Designing a minibinder against a Parcubacteria MazF toxin

A tyrosine on a short helix is the landmark of this site on a MazF family toxin from the Parcubacteria group. A lysine sits beside it, and nearby strands and a helix near the C-terminus add a largely nonpolar surface.

Target sequence: MGILNYIPERGDIVKLDLSPTKGHEQSGYRPMLVVTLKKYNHLSGLMLICPITRTVRDGMFEVLINTAKARGVALSDQIRTIDWKARKVKYIGKAPHETVAEVCYKLGLLIKGE

Starting binder sequence: SPPPLTEDDISDEEMMRMMGEARREAAEIVRAIKEAAGGSLSDEELYEKYLIISIILHSFAVDEYLAQ

The two are predicted to dock like this:
Amino acid sequence: MGILNYIPERGDIVKLDLSPTKGHEQSGYRPMLVVTLKKYNHLSGLMLICPITRTVRDGMFEVLINTAKARGVALSDQIRTIDWKARKVKYIGKAPHETVAEVCYKLGLLIKGE
Amino acid sequence: SPPPLTEDDISDEEMMRMMGEARREAAEIVRAIKEAAGGSLSDEELYEKYLIISIILHSFAVDEYLAQ
Repeated sequence: MGILNYIPERGDIVKLDLSPTKGHEQSGYRPMLVVTLKKYNHLSGLMLICPITRTVRDGMFEVLINTAKARGVALSDQIRTIDWKARKVKYIGKAPHETVAEVCYKLGLLIKGE
Repeated sequence: SPPPLTEDDISDEEMMRMMGEARREAAEIVRAIKEAAGGSLSDEELYEKYLIISIILHSFAVDEYLAQ
């Protein structure tokens, strides 16, 4: 009997339980935006995610999310590495390509210090 | 005109080679961060930065590869 397994893809909006972490990072069972490509996620067993929050503060690294299943902002400066095989990950929707491109652009600003 | 490349056009070997390059670059960046921080960051914090940066750099390298 074959088993259908979900492999997270870039742009997927998923729900997973974020374990408590240090600092002001988002916690709880929340929607997340998957940033890394499916092939990377599959090969590594990891993915990068940004939390999505309904609390909009108009910060530089907030990226608007307005989809049927998720409304608010992706927090590109709160990106995390997640072992998606070890967690219960539930697909709930898909963000537009433009939204993911903006998150990636803002991550580049953080890394390169421009 | 030929169709654009997709992630399915990248072999597993090519993906892993780009990751190796990304990891080397991430190590250089984290070394600079450690030096600038003057010892205020723990080894655990530095490793976490290395991991996140290496994956982001790999994602950028893959995106550049697909844009050719």

All structures and outcomes here are computed predictions, with no binding measurements behind them.

The binder has 68 residues, forming an N-terminal loop and two helices. The loop and helix 1 meet target K39 and Y40, the lysine and tyrosine just mentioned, while helix 2 reaches from target T81 across to L107, I111 and R10. Each step mutates the incumbent, the best design so far, and is judged against it. Mutations always refer to the binder.

Step 1 makes I55L in helix 2, where the isoleucine rests against target Y40 and L48. The mutation is predicted to be very harmful, and the starting design stays. No reliable bound arrangement emerges. Leucine has the same volume but branches farther from the backbone, so the space may be too tight for that shape.

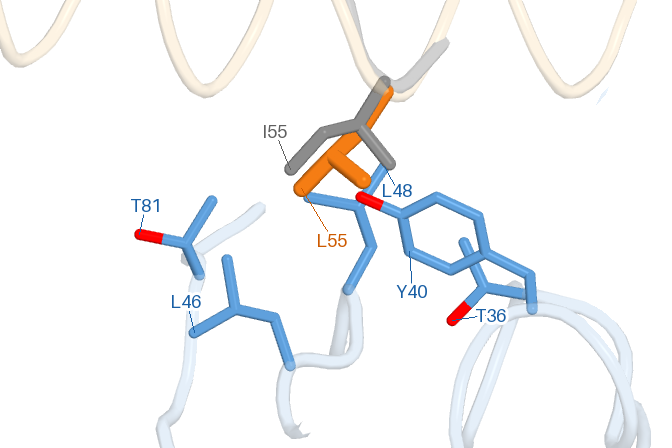
I55L near target Y40, L48 and T81, with the old side chain gray, the new one orange and target residues blue. In every panel, a dashed line is a polar contact in that particular model; only those that persist from model to model count as bonds in the text.

Step 2 makes S59M, replacing a helix 2 serine that only grazes target R10 and T36. This is predicted to be helpful, and M59 enters the incumbent. The methionine reaches target R10, V35, T36 and C104, and binder F60 gains target L107, although binder V62 loses L37. A flexible, nonpolar chain probably fills space that serine leaves open.

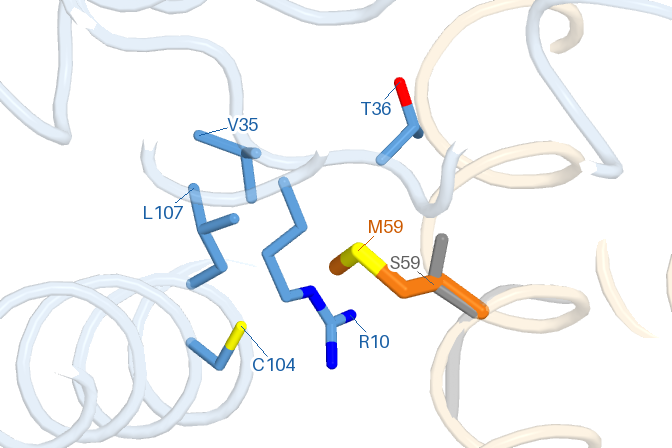
S59M with target R10, V35, T36, C104 and L107.

Step 3 tries L66F near the end of helix 2, where leucine just brushes target L37. The prediction is that it is harmful, so L66 stays. The ring finds no lasting partner, and binder M15, M59 and F60 lose target Y40, R10 and L107, respectively. Bulk at this edge may shift how the binder sits.

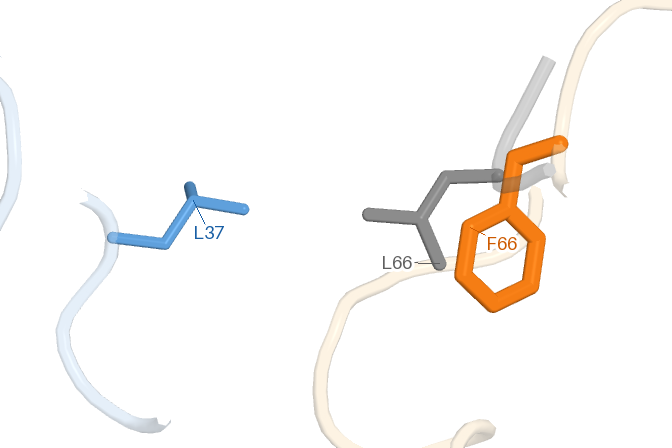
L66F beside target L37.

Step 4 combines M15L and I29L in helix 1 with K49M and F60Y in helix 2. M15 touches target K39, Y40 and L43, F60 touches C104, L107 and G108, and the other two have no regular partner. The set is predicted to be very harmful and is dropped. The complex cannot be modelled with confidence. Burying a tyrosine hydroxyl could be costly, but no single mutation can be blamed.

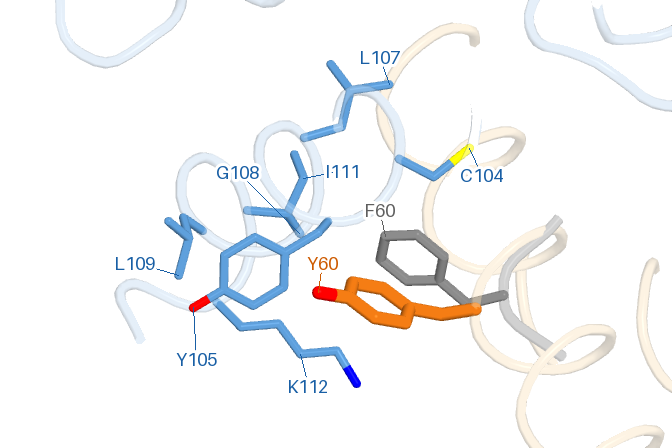
F60Y among target C104, L107, G108 and I111.

Step 5 pairs K49H, at a position without persistent target contact, with L66I, at the fringe by target L37. Together they are predicted to be very harmful, and neither is kept. Both new residues engage the target as little as the old ones, while binder V62 regains L37 and F60 loses L107. These small shifts do not explain so large a loss.

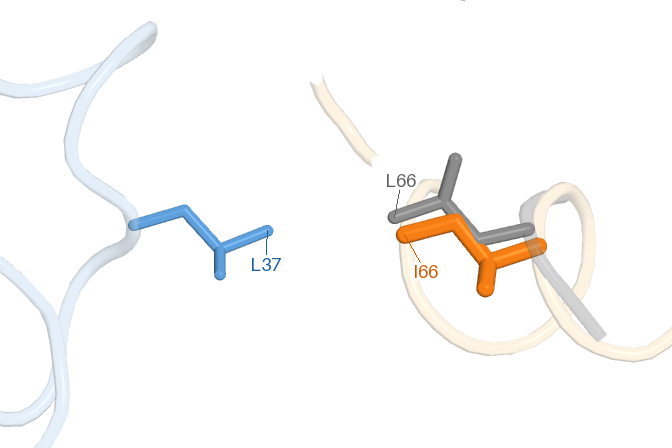
L66I beside target L37.

Step 6 makes I55G, removing a side chain that now touches target Y40, L48 and T81. The mutation is predicted to be helpful and is carried forward. Glycine only skims Y40 and L48. Binder M19 gains target S44, while M15 loses Y40 and M59 loses T36. Glycine usually destabilizes a helix, so this result and I55L together suggest a crowded spot, where removing bulk lets the binder settle.

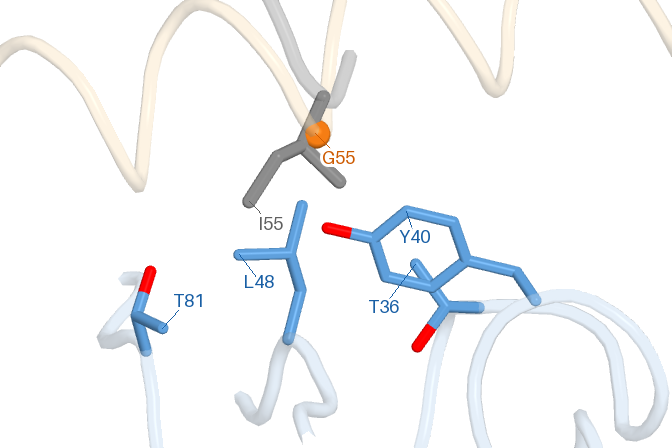
I55G with target T36, Y40, L48 and T81.

Step 7 brings E7M in the loop and I52W, I56L and M59W in helix 2. E7 touches target L37 and K38 and hydrogen bonds with K39. I52 lies against R80 and makes a backbone hydrogen bond to T81, I56 meets I111, and M59 meets R10, V35 and C104. The combination is predicted to be very harmful and is discarded. No convincing complex forms. Two tryptophans may overfill the interface, though the lost glutamate or reshaped position 56 could also matter.

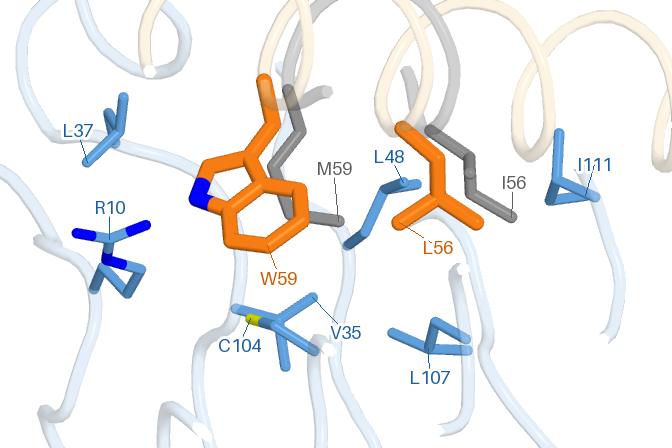
M59W and I56L near target R10, V35, C104, L107 and I111.

Step 8 tests F60W, where phenylalanine covers target L107 and G108. A harmful effect is predicted, and F60 remains. Tryptophan keeps both contacts and adds I111, so touching more does not ensure a better design. G108 has no side chain, and the larger ring may hold the binder too far from that stretch of helix.

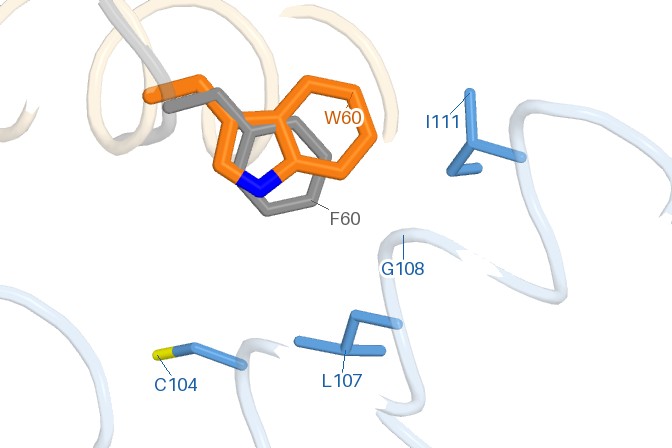
F60W against target C104, L107, G108 and I111.

Step 9 makes P4S in the loop, where proline has no consistent target contact. It is predicted to be harmless but brings no gain, so the incumbent stands. Serine is equally detached, which probably explains the tolerance, although binder M59 loses target R10.

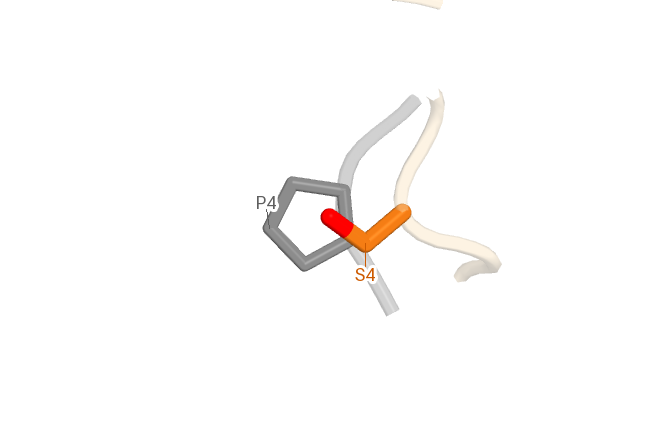
P4S, with no target residue close enough to draw.

Step 10 makes M59R, where methionine lies against target R10, V35 and C104. This mutation is predicted to be very harmful, and methionine stays. The binder no longer has a dependable placement. Arginine likely brings a positive charge into a partly nonpolar space next to the already positive R10.

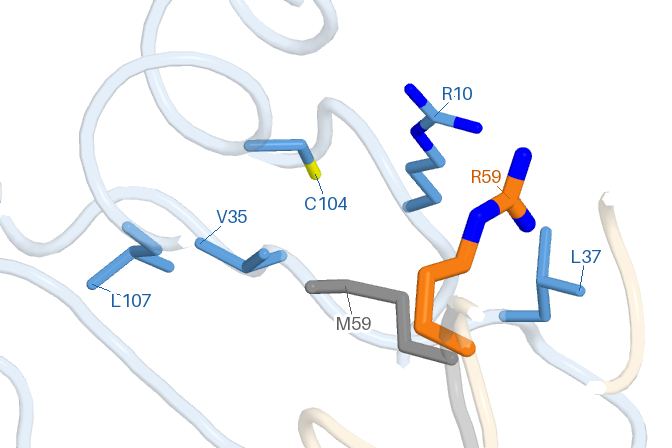
M59R with target R10, V35, L37, C104 and L107.

Step 11 joins H58N and F60L in helix 2. The histidine touches target Y40, and the phenylalanine touches L107 and G108. The pair is predicted to be helpful, and both join the incumbent. N58 keeps Y40, L60 keeps only G108, and binder M59 trades R10 and V35 for L107. Binder I10 gains side-chain contact with target K39 and M15 regains Y40, while E7 loses a hydrogen bond to the K39 backbone. Smaller side chains may let helix 2 sit closer, but the credit cannot be divided.

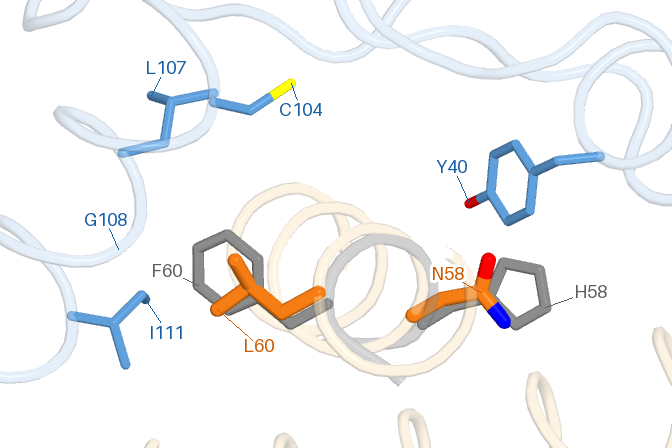
F60L and H58N with target Y40, C104, L107, G108 and I111.

Step 12 makes A22K in helix 1 and Y50F in helix 2, neither position being in regular contact with the target. The prediction is a harmless change with no advantage, and it is not retained. Both new residues also stay off the interface, the likely reason. Around target K39, binder E7 recovers its hydrogen bond and I10 loses its side-chain contact.

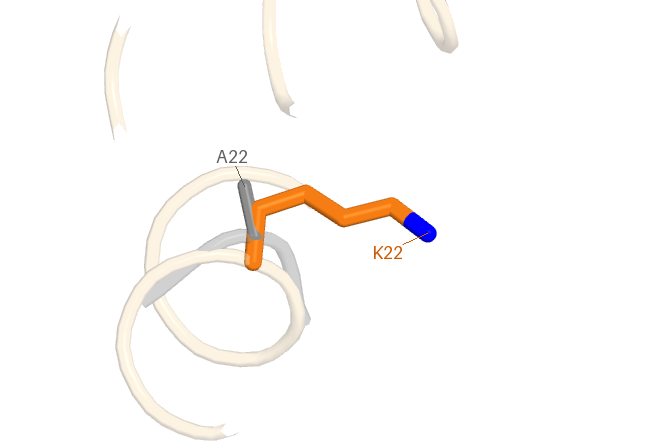
A22K, with no target residue within drawing range.

Step 13 combines I10V, S11G, M15I and L51V. In the loop, I10 touches target K39 and bonds to it through the backbone, while S11 grazes it. M15 spans K39, Y40 and L43, and L51 meets T81. Predicted to be very harmful, the set is rejected. V10 keeps only the hydrogen bond, I15 reaches only L43, and G11 and V51 retain the old contacts. Binder M59 regains V35, but I52 loses R80 and its bond to T81. Shorter side chains and a floppier loop may loosen both patches, though no mutation is isolated.

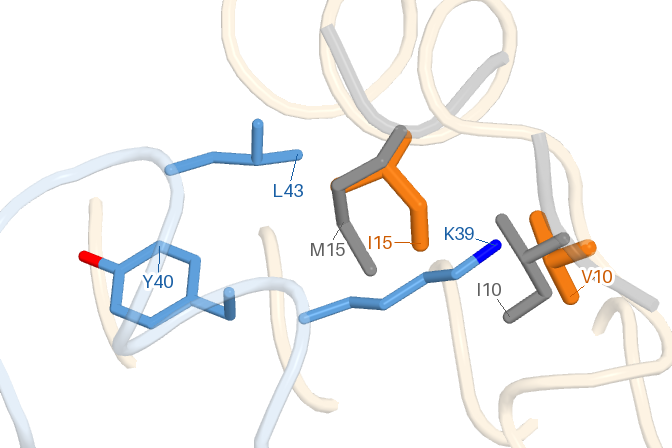
M15I and I10V near target K39, Y40 and L43.

Step 14 makes Y50F alone, at a tyrosine with no stable target partner. Losing the hydroxyl is predicted to be harmless, and the incumbent is unchanged. Phenylalanine makes no lasting contact either, so the hydroxyl seems dispensable.

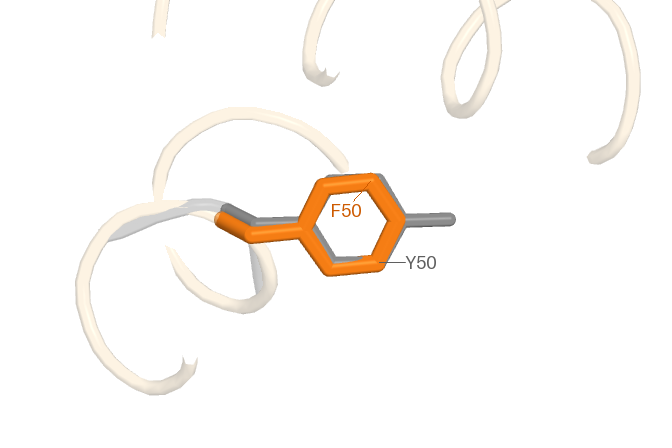
Y50F, with no target residue near enough to show.

Step 15 makes P2E, at a loop proline that does not engage the target. This is predicted to be harmless, without benefit, and is left behind. Binder E7 regains its bond to the K39 backbone, but the new glutamate finds no partner, so its charge probably matters little.

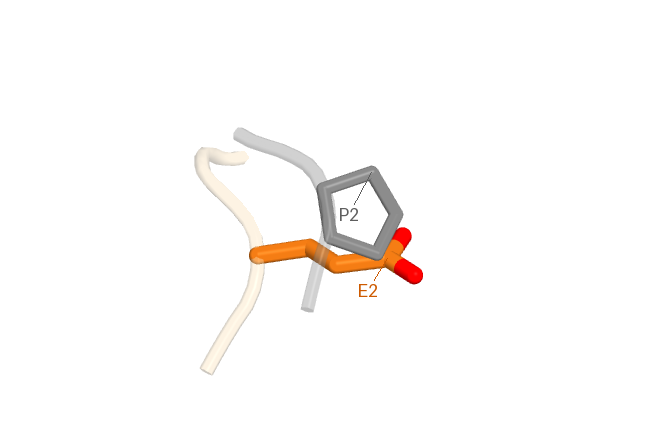
P2E, with no target residue close enough to appear.

Step 16 makes P4S and T6S in the loop and M15F and M18F in helix 1. Only M15 is in sustained contact, with target K39, Y40 and L43. The group is predicted to be helpful, and all four are carried forward. F15 touches the same residues, and the other three remain off the interface. Binder E7 recovers its bond to K39, while I10 loses its side-chain contact there. A ring could fit well beside Y40, but effects on the binder's own fold are also possible.

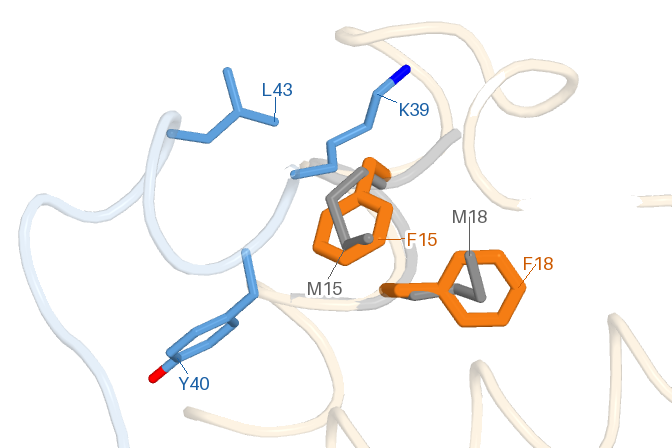
M15F and M18F with target K39, Y40 and L43.

Step 17 applies the reversions F15M and M59S. F15 touches target K39, Y40 and L43, and M59 touches C104 and L107. The result is predicted to be harmless, and the incumbent holds. M15 keeps the same partners, S59 only brushes R10 and T36, and binder V62 regains L37. Unless the two effects cancel, F15 is not essential, and M59 matters less here than in the starting design.

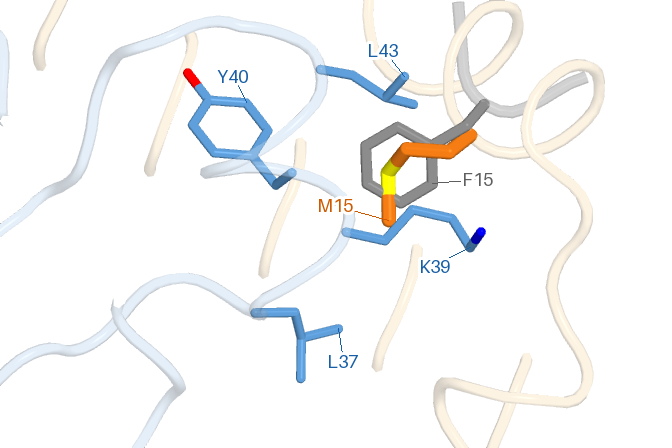
F15M near target L37, K39, Y40 and L43.

Step 18 combines P3A, N58H, M59S and L60F. P3 has no regular partner, N58 touches target Y40, M59 touches C104 and L107, and L60 touches G108. This set is predicted to be very harmful and is not adopted. H58 keeps Y40, S59 grazes R10 and T36, and F60 covers C104, L107 and G108. Binder V62 gains L37, but D12, M19 and I53 lose L43, S44 and I111, respectively. Since M59S is tolerated in step 17, suspicion falls on the larger residues at 58 and 60, without proof.

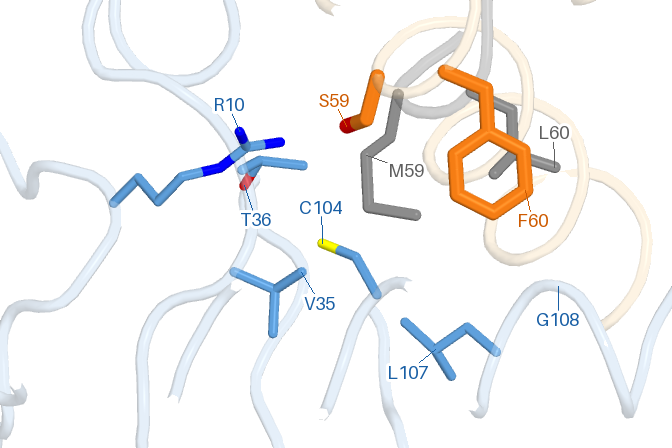
L60F and M59S with target R10, V35, T36, C104, L107 and G108.

Step 19 makes D12F in helix 1, where aspartate forms a salt bridge with target K39 and touches L43. The mutation is predicted to be harmful, so D12 stays. Phenylalanine keeps L43 but cannot pair with the lysine, the likeliest cause. Binder M19 also loses S44, while M59 gains V35.

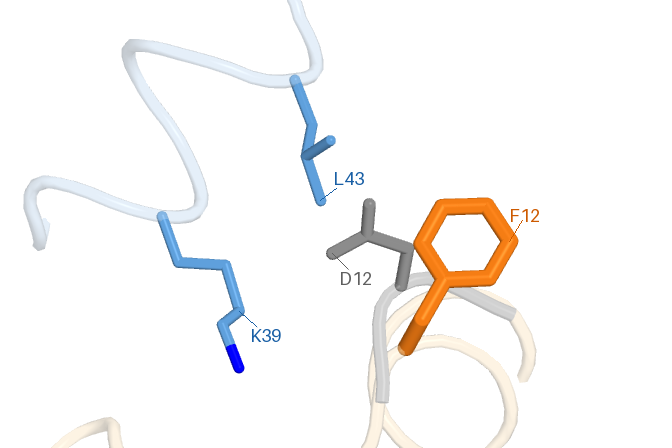
D12F beside target K39 and L43.

The best design is the incumbent from step 16, carrying P4S, T6S, M15F, M18F, I55G, H58N, M59M's replacement of serine (S59M) and F60L. It is predicted to be far better than the start, with a confidently modelled interface.

Final binder sequence: SPPSLSEDDISDEEFMRFMGEARREAAEIVRAIKEAAGGSLSDEELYEKYLIISGILNMLAVDEYLAQ

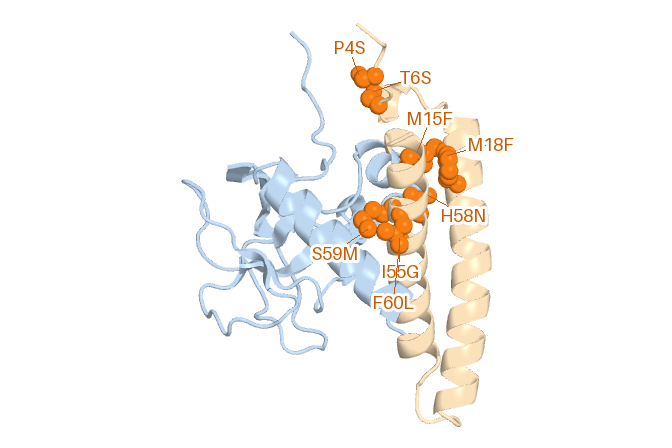
The final complex, with the target pale blue, the binder pale orange and side chains that differ from the start as orange spheres.

For this target, the predictions favor an acidic binder residue at 12 to pair with target K39, and phenylalanine or methionine at 15 against K39, Y40 and L43. They favor glycine at 55, and the compact pair of asparagine at 58 and leucine at 60, facing Y40 and G108. Methionine suits position 59, although serine can be tolerated depending on the rest of the design.

The modelled interface also rests on hydrogen bonds from binder E7 and I10 around target K38 and K39, a salt bridge from D63 to target R10, and nonpolar contacts from M19, L51, I52, I53 and I56. None of these is tested alone. The predictions argue against leucine at 55, arginine at 59, tryptophan at 60 and phenylalanine at 12 or 66. Overall, they favor a charged partner for K39 and a helix 2 face that fits without crowding.